# Designing a minibinder for an archaeal methyltransferase

An exposed β-strand poses a double problem for a binder. Its backbone amides and carbonyls need hydrogen-bond partners in place of water, while the neighboring side chains need a surface of matching shape and polarity. Here the strand belongs to a class I SAM-dependent methyltransferase from a Candidatus Bathyarchaeota archaeon, and the binder has 83 residues.

Target sequence: MFLSECYRVLRPGGITIHSFLSPTPRNSRQKLLIEADTDPIWTKTPPKEWFSPKPTHVVSKLTRAGFRDIHVERMKSNLIIRAEAVKAFLHSWDVRSAFWKAHEAELAREGLELPDWVVVSGRKLQRTGHTAR

Starting binder: MSPVIHIFLDKDTGELLVVSGGDPDDPELRDKFLYYGDFEELLSDDEEADELIEEVKDEFPDPIAAEQAAKLLEYVRRRYRRR

The two are predicted to dock like this:
């Protein structure tokens, strides 16, 4: 596992930080984008599981690799795609035109919004600070 | 495709490694480093940190990935800057 290799090569006090899009929408604009990007009906290239994992899964992976002081933060993307730009944006993400045609009225009304960024960080502890040795 | 960015920091050596994309379980992910910077430079509270962030952004042709990388580096500054 790559995270186990990162842990092994980092010096004590080293930090790893991983970011991904939240799988949980905050609003309807994010929900539309997540649907367009993840449902194989709508996308030519549905992402693999690691693309937008549950944050708890990432925390578990970091913990199993040996990282401690794990923090999770959710940051707004603030990337809102307005109606006139929606079609070009969806095309650039390999979303089939069928999605745009099926949701045209809703996309015109709502637009799209990139989901929140989730950041998960972990630290390789210094030996003297955690274990009595 | 939505951006996935991994950052590795070694406080003892001052190394900052930035990787764009890839499966975090892929053993070859480390061969995809886009940027190699200085951790102490990032933690400064002035123009040097802003310049480093802009340099990292320039390594990303995708503007969504560039913006995410900048926000991640600001997160690092906010969380780890010495007080």

All structures here are computer models, and every outcome is a prediction from evaluating them, not a measurement.

The binder's first strand pairs with the target strand around I17 and S19, and its fourth helix lies across the adjoining sheet. Each trial mutates the baseline, the best design so far, and is compared with it. Residues belong to the binder unless marked as the target's.

Trial 1. L72W replaces a leucine in the fourth helix that packs against target S19 and V119. The calculation strongly disfavors the mutation. No reliable bound arrangement emerges, possibly because the indole is too large for the space between helix and sheet.

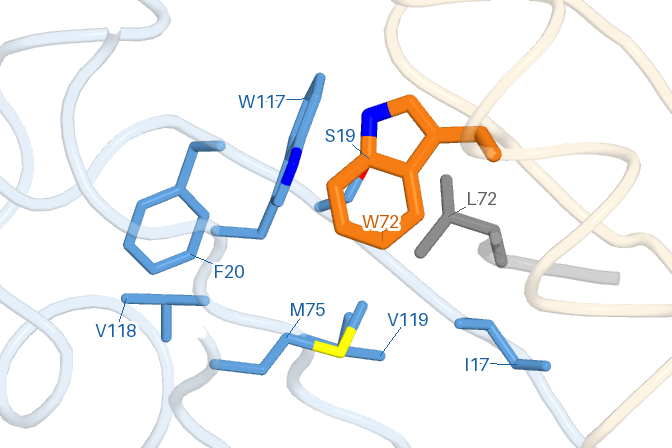
L72W near target S19 and V119, with the old side chain gray, the new one orange and target residues blue. In every panel, a dashed line is a polar contact in that particular model; the text follows the consensus of the predictions, so the two can differ.

Trial 2. Farther along that helix, Y80H changes a tyrosine resting on target I15 and R123. This variant is disfavored, and the model cannot place it with confidence. A smaller, more polar ring may cover the target isoleucine less well.

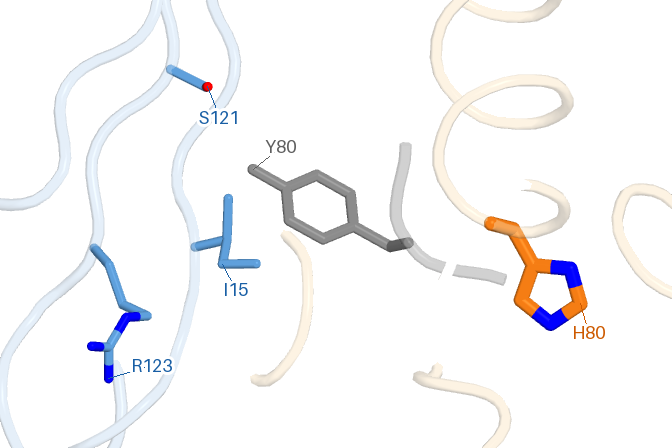
Y80H beside target I15, S121 and R123.

Trial 3. Y80R puts arginine at the same position, in place of the ring touching target I15 and R123. It too is disfavored, with no dependable model of the complex. A positive charge is plausibly a poor neighbor for both a hydrocarbon side chain and another arginine.

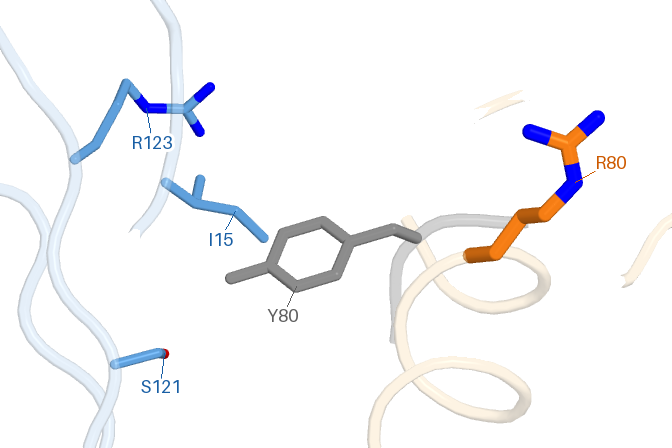
Y80R beside target I15, S121 and R123.

Trial 4. In L29I+Y75E, the leucine has no consistent target contact, whereas the tyrosine lies on target I17, E73, V119 and S121 and hydrogen-bonds to that serine. The pair is heavily disfavored, and its placement is uncertain. Trading a ring for a carboxylate near target E73 is the likelier cause, although neither mutation is tested alone.

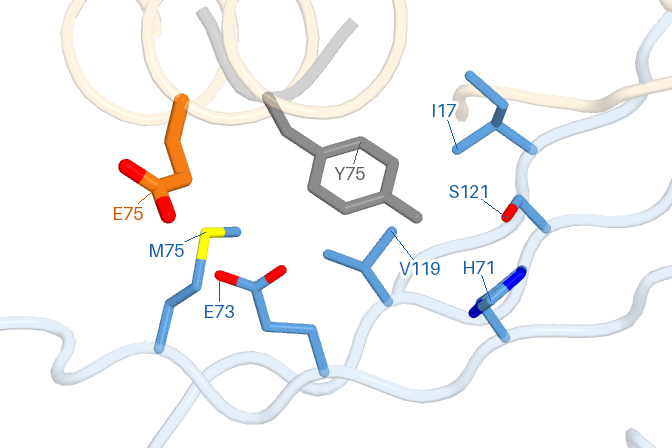
Y75E laid onto the baseline pose, among target I17, E73, V119 and S121.

Trial 5. I64V+Y75W changes that same tyrosine, along with an isoleucine that contacts target F89 and W93. The calculation favors this combination, which becomes the baseline. V64 touches target W93 and L114. W75 spreads over target I17, H71, E73, M75 and V119, and hydrogen-bonds to E73 instead of S121. Elsewhere, M1 gains contact with target T45. An indole offers a broad face and an NH donor, which may suit this mixed patch, but the credit belongs to the pair.

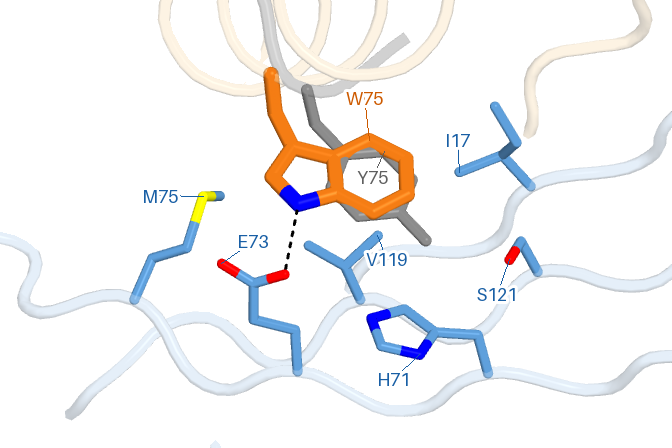
Y75W among target I17, H71, E73, M75 and V119.

Trial 6. M1L+Q68R alters the terminal methionine, which touches target T45 and F51, and a helix glutamine that hydrogen-bonds to target S19 and leans on target W117. The calculation is essentially indifferent, so the baseline stands. In a different pose, L1 has no lasting contact, while R68 bonds to both the side chain and backbone of target S19 and still meets target W117. Gains and losses may cancel.

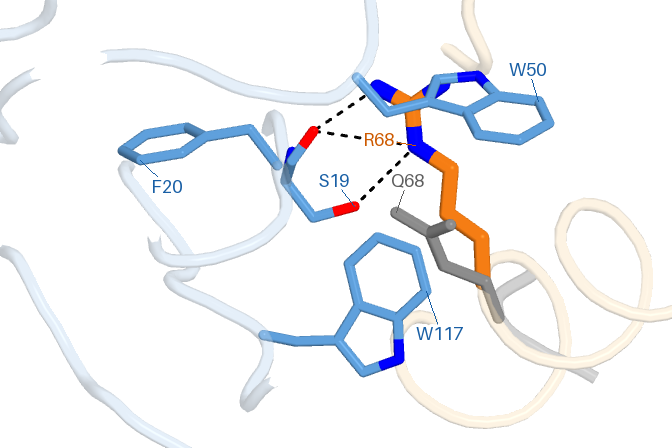
Q68R near target S19, F20 and W117.

Trial 7. In L9K+Y80F, the strand leucine pairs its backbone with target I15 and packs on target I15 and I17, and the tyrosine also touches target I15. The result is disfavored. F80 keeps its contact, but K9 makes none consistently. The pose shifts, separating M1 from target T45 and F51, and R79 from target H71. A charged lysine probably suits these isoleucines poorly, though the lost tyrosine hydroxyl could also matter.

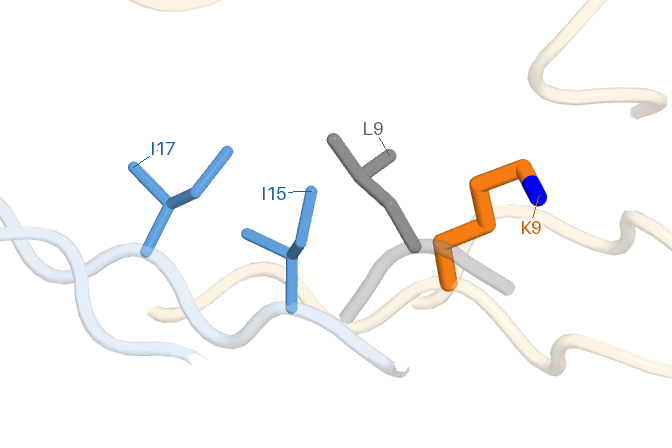
L9K beside target I15 and I17.

Trial 8. V4F enlarges a strand valine that sits against target W50 and F51. This mutation is strongly disfavored and yields no trustworthy pose. The phenyl ring may be hard to accommodate near the start of the paired strands.

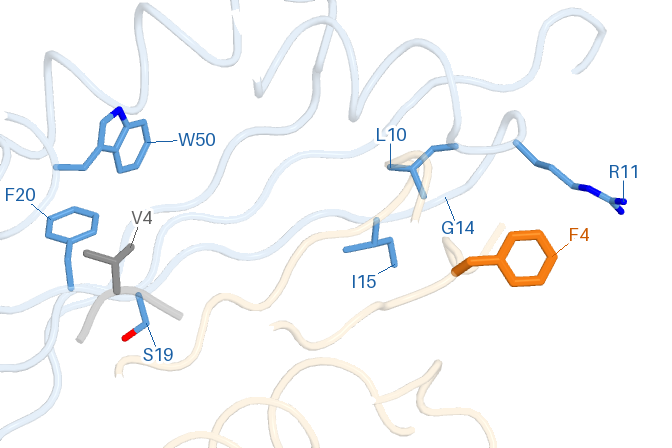
V4F laid onto the baseline pose, with target S19, F20 and W50 among the residues drawn.

Trial 9. Q68H exchanges the glutamine that bonds to target S19 and contacts target W117. Histidine is favored by the calculation and joins the baseline. It preserves the hydrogen bond and packs against target S19, F20 and W117, although V4 loses target F51. The imidazole seems to combine a polar partner for serine with a flat surface for aromatic neighbors.

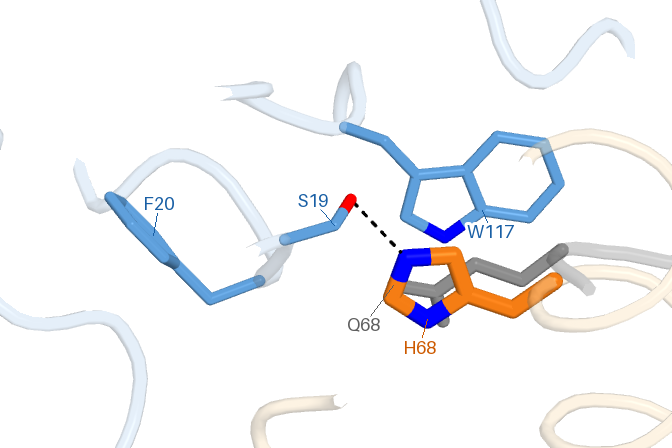
Q68H beside target S19, F20 and W117.

Trial 10. V4F is now made in the H68 baseline, where the valine touches target F20 and P53. The calculation disfavors it, less severely than before. F4 reaches the same target residues, but M1 leaves target F51, S2 leaves target L21, and D23 loses a salt bridge to target K61. The extra bulk apparently unsettles nearby contacts without adding any.

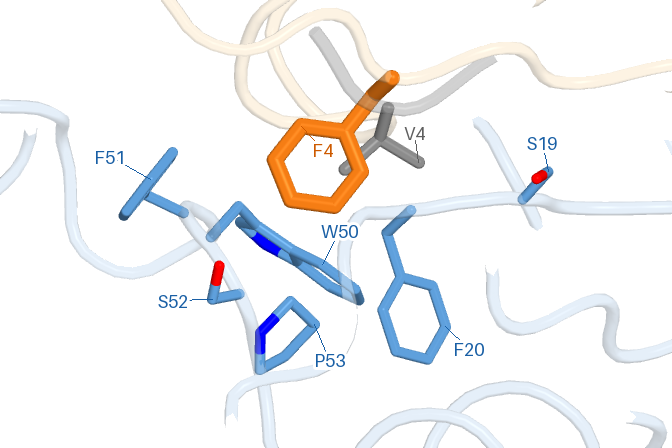
V4F near target F20, W50, F51 and P53.

Trial 11. I7Y replaces an isoleucine whose backbone hydrogen-bonds to that of target I17. It is disfavored by a wide margin. The binder shifts, leaving Y7 without a stable contact. R78 gains a salt bridge to target E73, but S2, H6 and F8 lose their packing on target L21, H18 and T16, respectively. A side-chain change can thus disrupt backbone pairing, here perhaps through crowding.

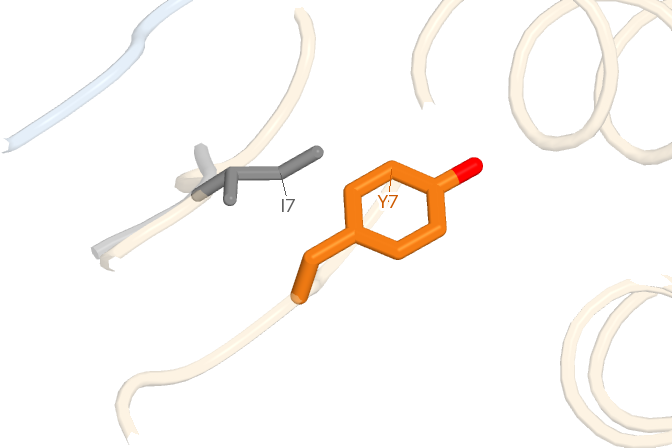
I7Y with the old binder laid onto the new pose, where no target residue is near enough to draw.

Trial 12. D10E lengthens an aspartate that lies against target R11. Although the charge is conserved, the calculation strongly disfavors the change. E10 has no persistent contact, and the pose moves. R78 pairs with target E73, while M1, S2 and V4 part from target F51, L21 and F20. The contacts do not explain why one methylene has so large an effect.

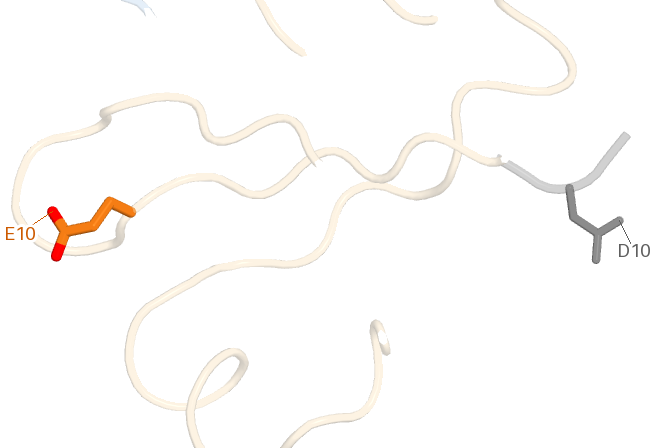
D10E with the old binder laid onto the new pose and no target residue in drawing range.

Trial 13. D10A+D31G removes that aspartate beside target R11 and another, in the first helix, with no regular target contact. Together they are disfavored. Neither new residue holds onto the target, and F8 loses target T16. D23 loses its salt bridge to target K61 but also moves clear of the like-charged target E49. Position 10 may need aspartate's particular geometry, but glycine could also weaken the helix.

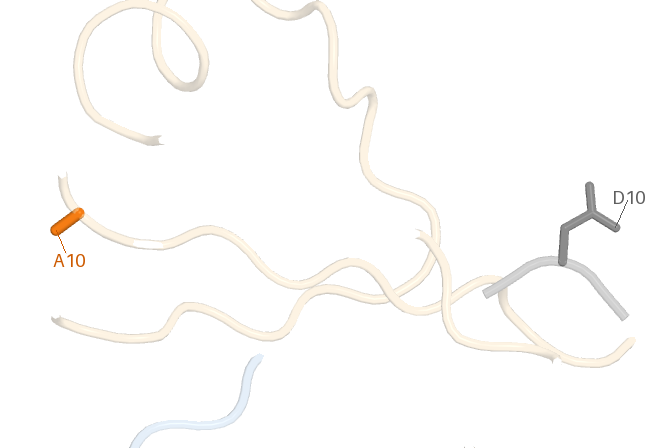
D10A with the old binder laid onto the new pose, without any target residue close enough to show.

Trial 14. I5V trims a methyl group from a strand residue that pairs, backbone to backbone, with target S19. The calculation weighs heavily against it. V5 no longer holds that pairing, and the contacts of M1, S2 and D23 with target F51, L21 and K61 disappear. Valine suits strands well, so the missing methyl may matter for packing that positions this one.

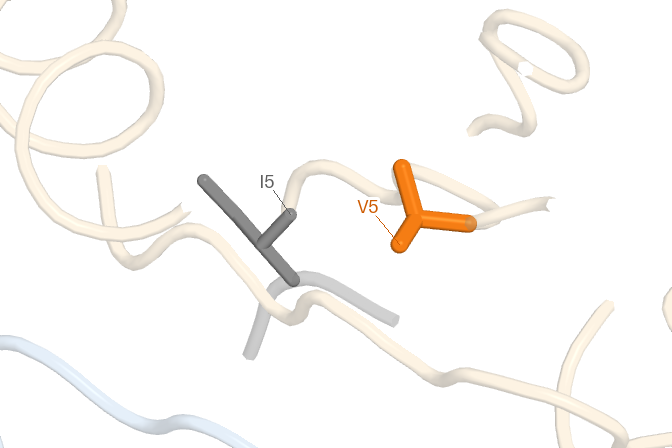
I5V with the old binder laid onto the new pose, where no target residue falls within range.

Trial 15. I7Y+D23Y changes the isoleucine paired with target I17 and a loop aspartate. The latter packs on and hydrogen-bonds to target W50, forms a salt bridge with target K61, and lies near target E49. This variant is strongly disfavored. Neither tyrosine keeps a contact in the shifted pose. V64 gains target F89, but S2, V4 and F8 lose target L21, F20 and T16. Since I7Y alone is strongly disfavored, little can be concluded about D23Y.

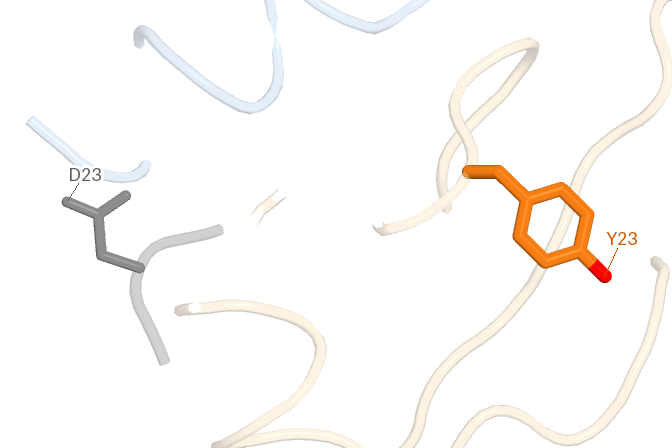
D23Y with the old binder laid onto the new pose and no target residue near enough to appear.

Trial 16. L9I moves the branch point of the leucine that packs on target I15 and pairs with its backbone. The calculation favors the isomer, and it enters the baseline. I9 retains both interactions, and I7 now also packs on target I17. Branching at the β-carbon suits an extended backbone and may steady the paired strand.

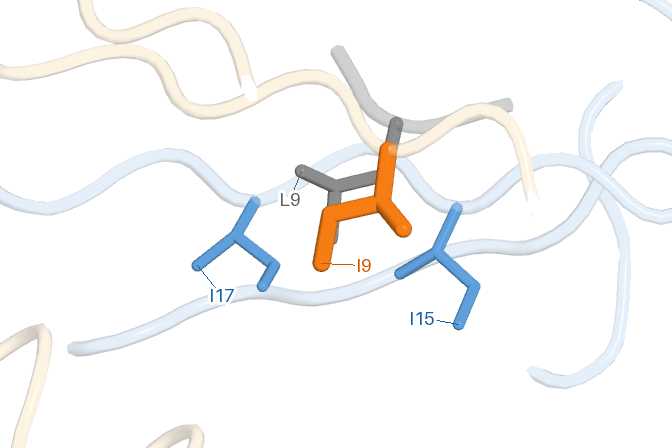
L9I beside target I15 and I17.

The best design overall carries L9I+I64V+Q68H+Y75W. The calculation favors it greatly over the starting binder, and its interface is predicted with confidence.

Final binder: MSPVIHIFIDKDTGELLVVSGGDPDDPELRDKFLYYGDFEELLSDDEEADELIEEVKDEFPDPVAAEHAAKLLEWVRRRYRRR

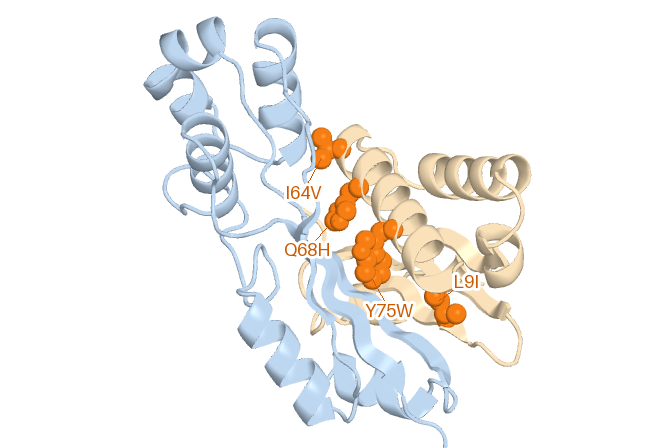
The final complex, with the target pale blue, the binder pale orange and side chains that differ from the start as orange spheres.

For this target, the predictions favor a binder whose strand pairs with target S19, I17 and I15 through positions 5, 7 and 9, with isoleucine at each. Valine is preferred at 4 and aspartate at 10. On the helix, they favor histidine at 68 beside target S19 and W117, leucine at 72 against target V119, and tyrosine at 80 over target I15. Tryptophan at 75, spanning the sheet and bonding to target E73, is favored together with valine at 64 near target W93.

The predictions argue against large rings at 4, 7 and 72, and against histidine or arginine at 80. Lysine at 9 and glutamate at 75 are also suspect, though each appears only in a double mutant. Along the paired strand, even I5V and D10E carry a large predicted cost, so a conservative mutation cannot be assumed harmless there.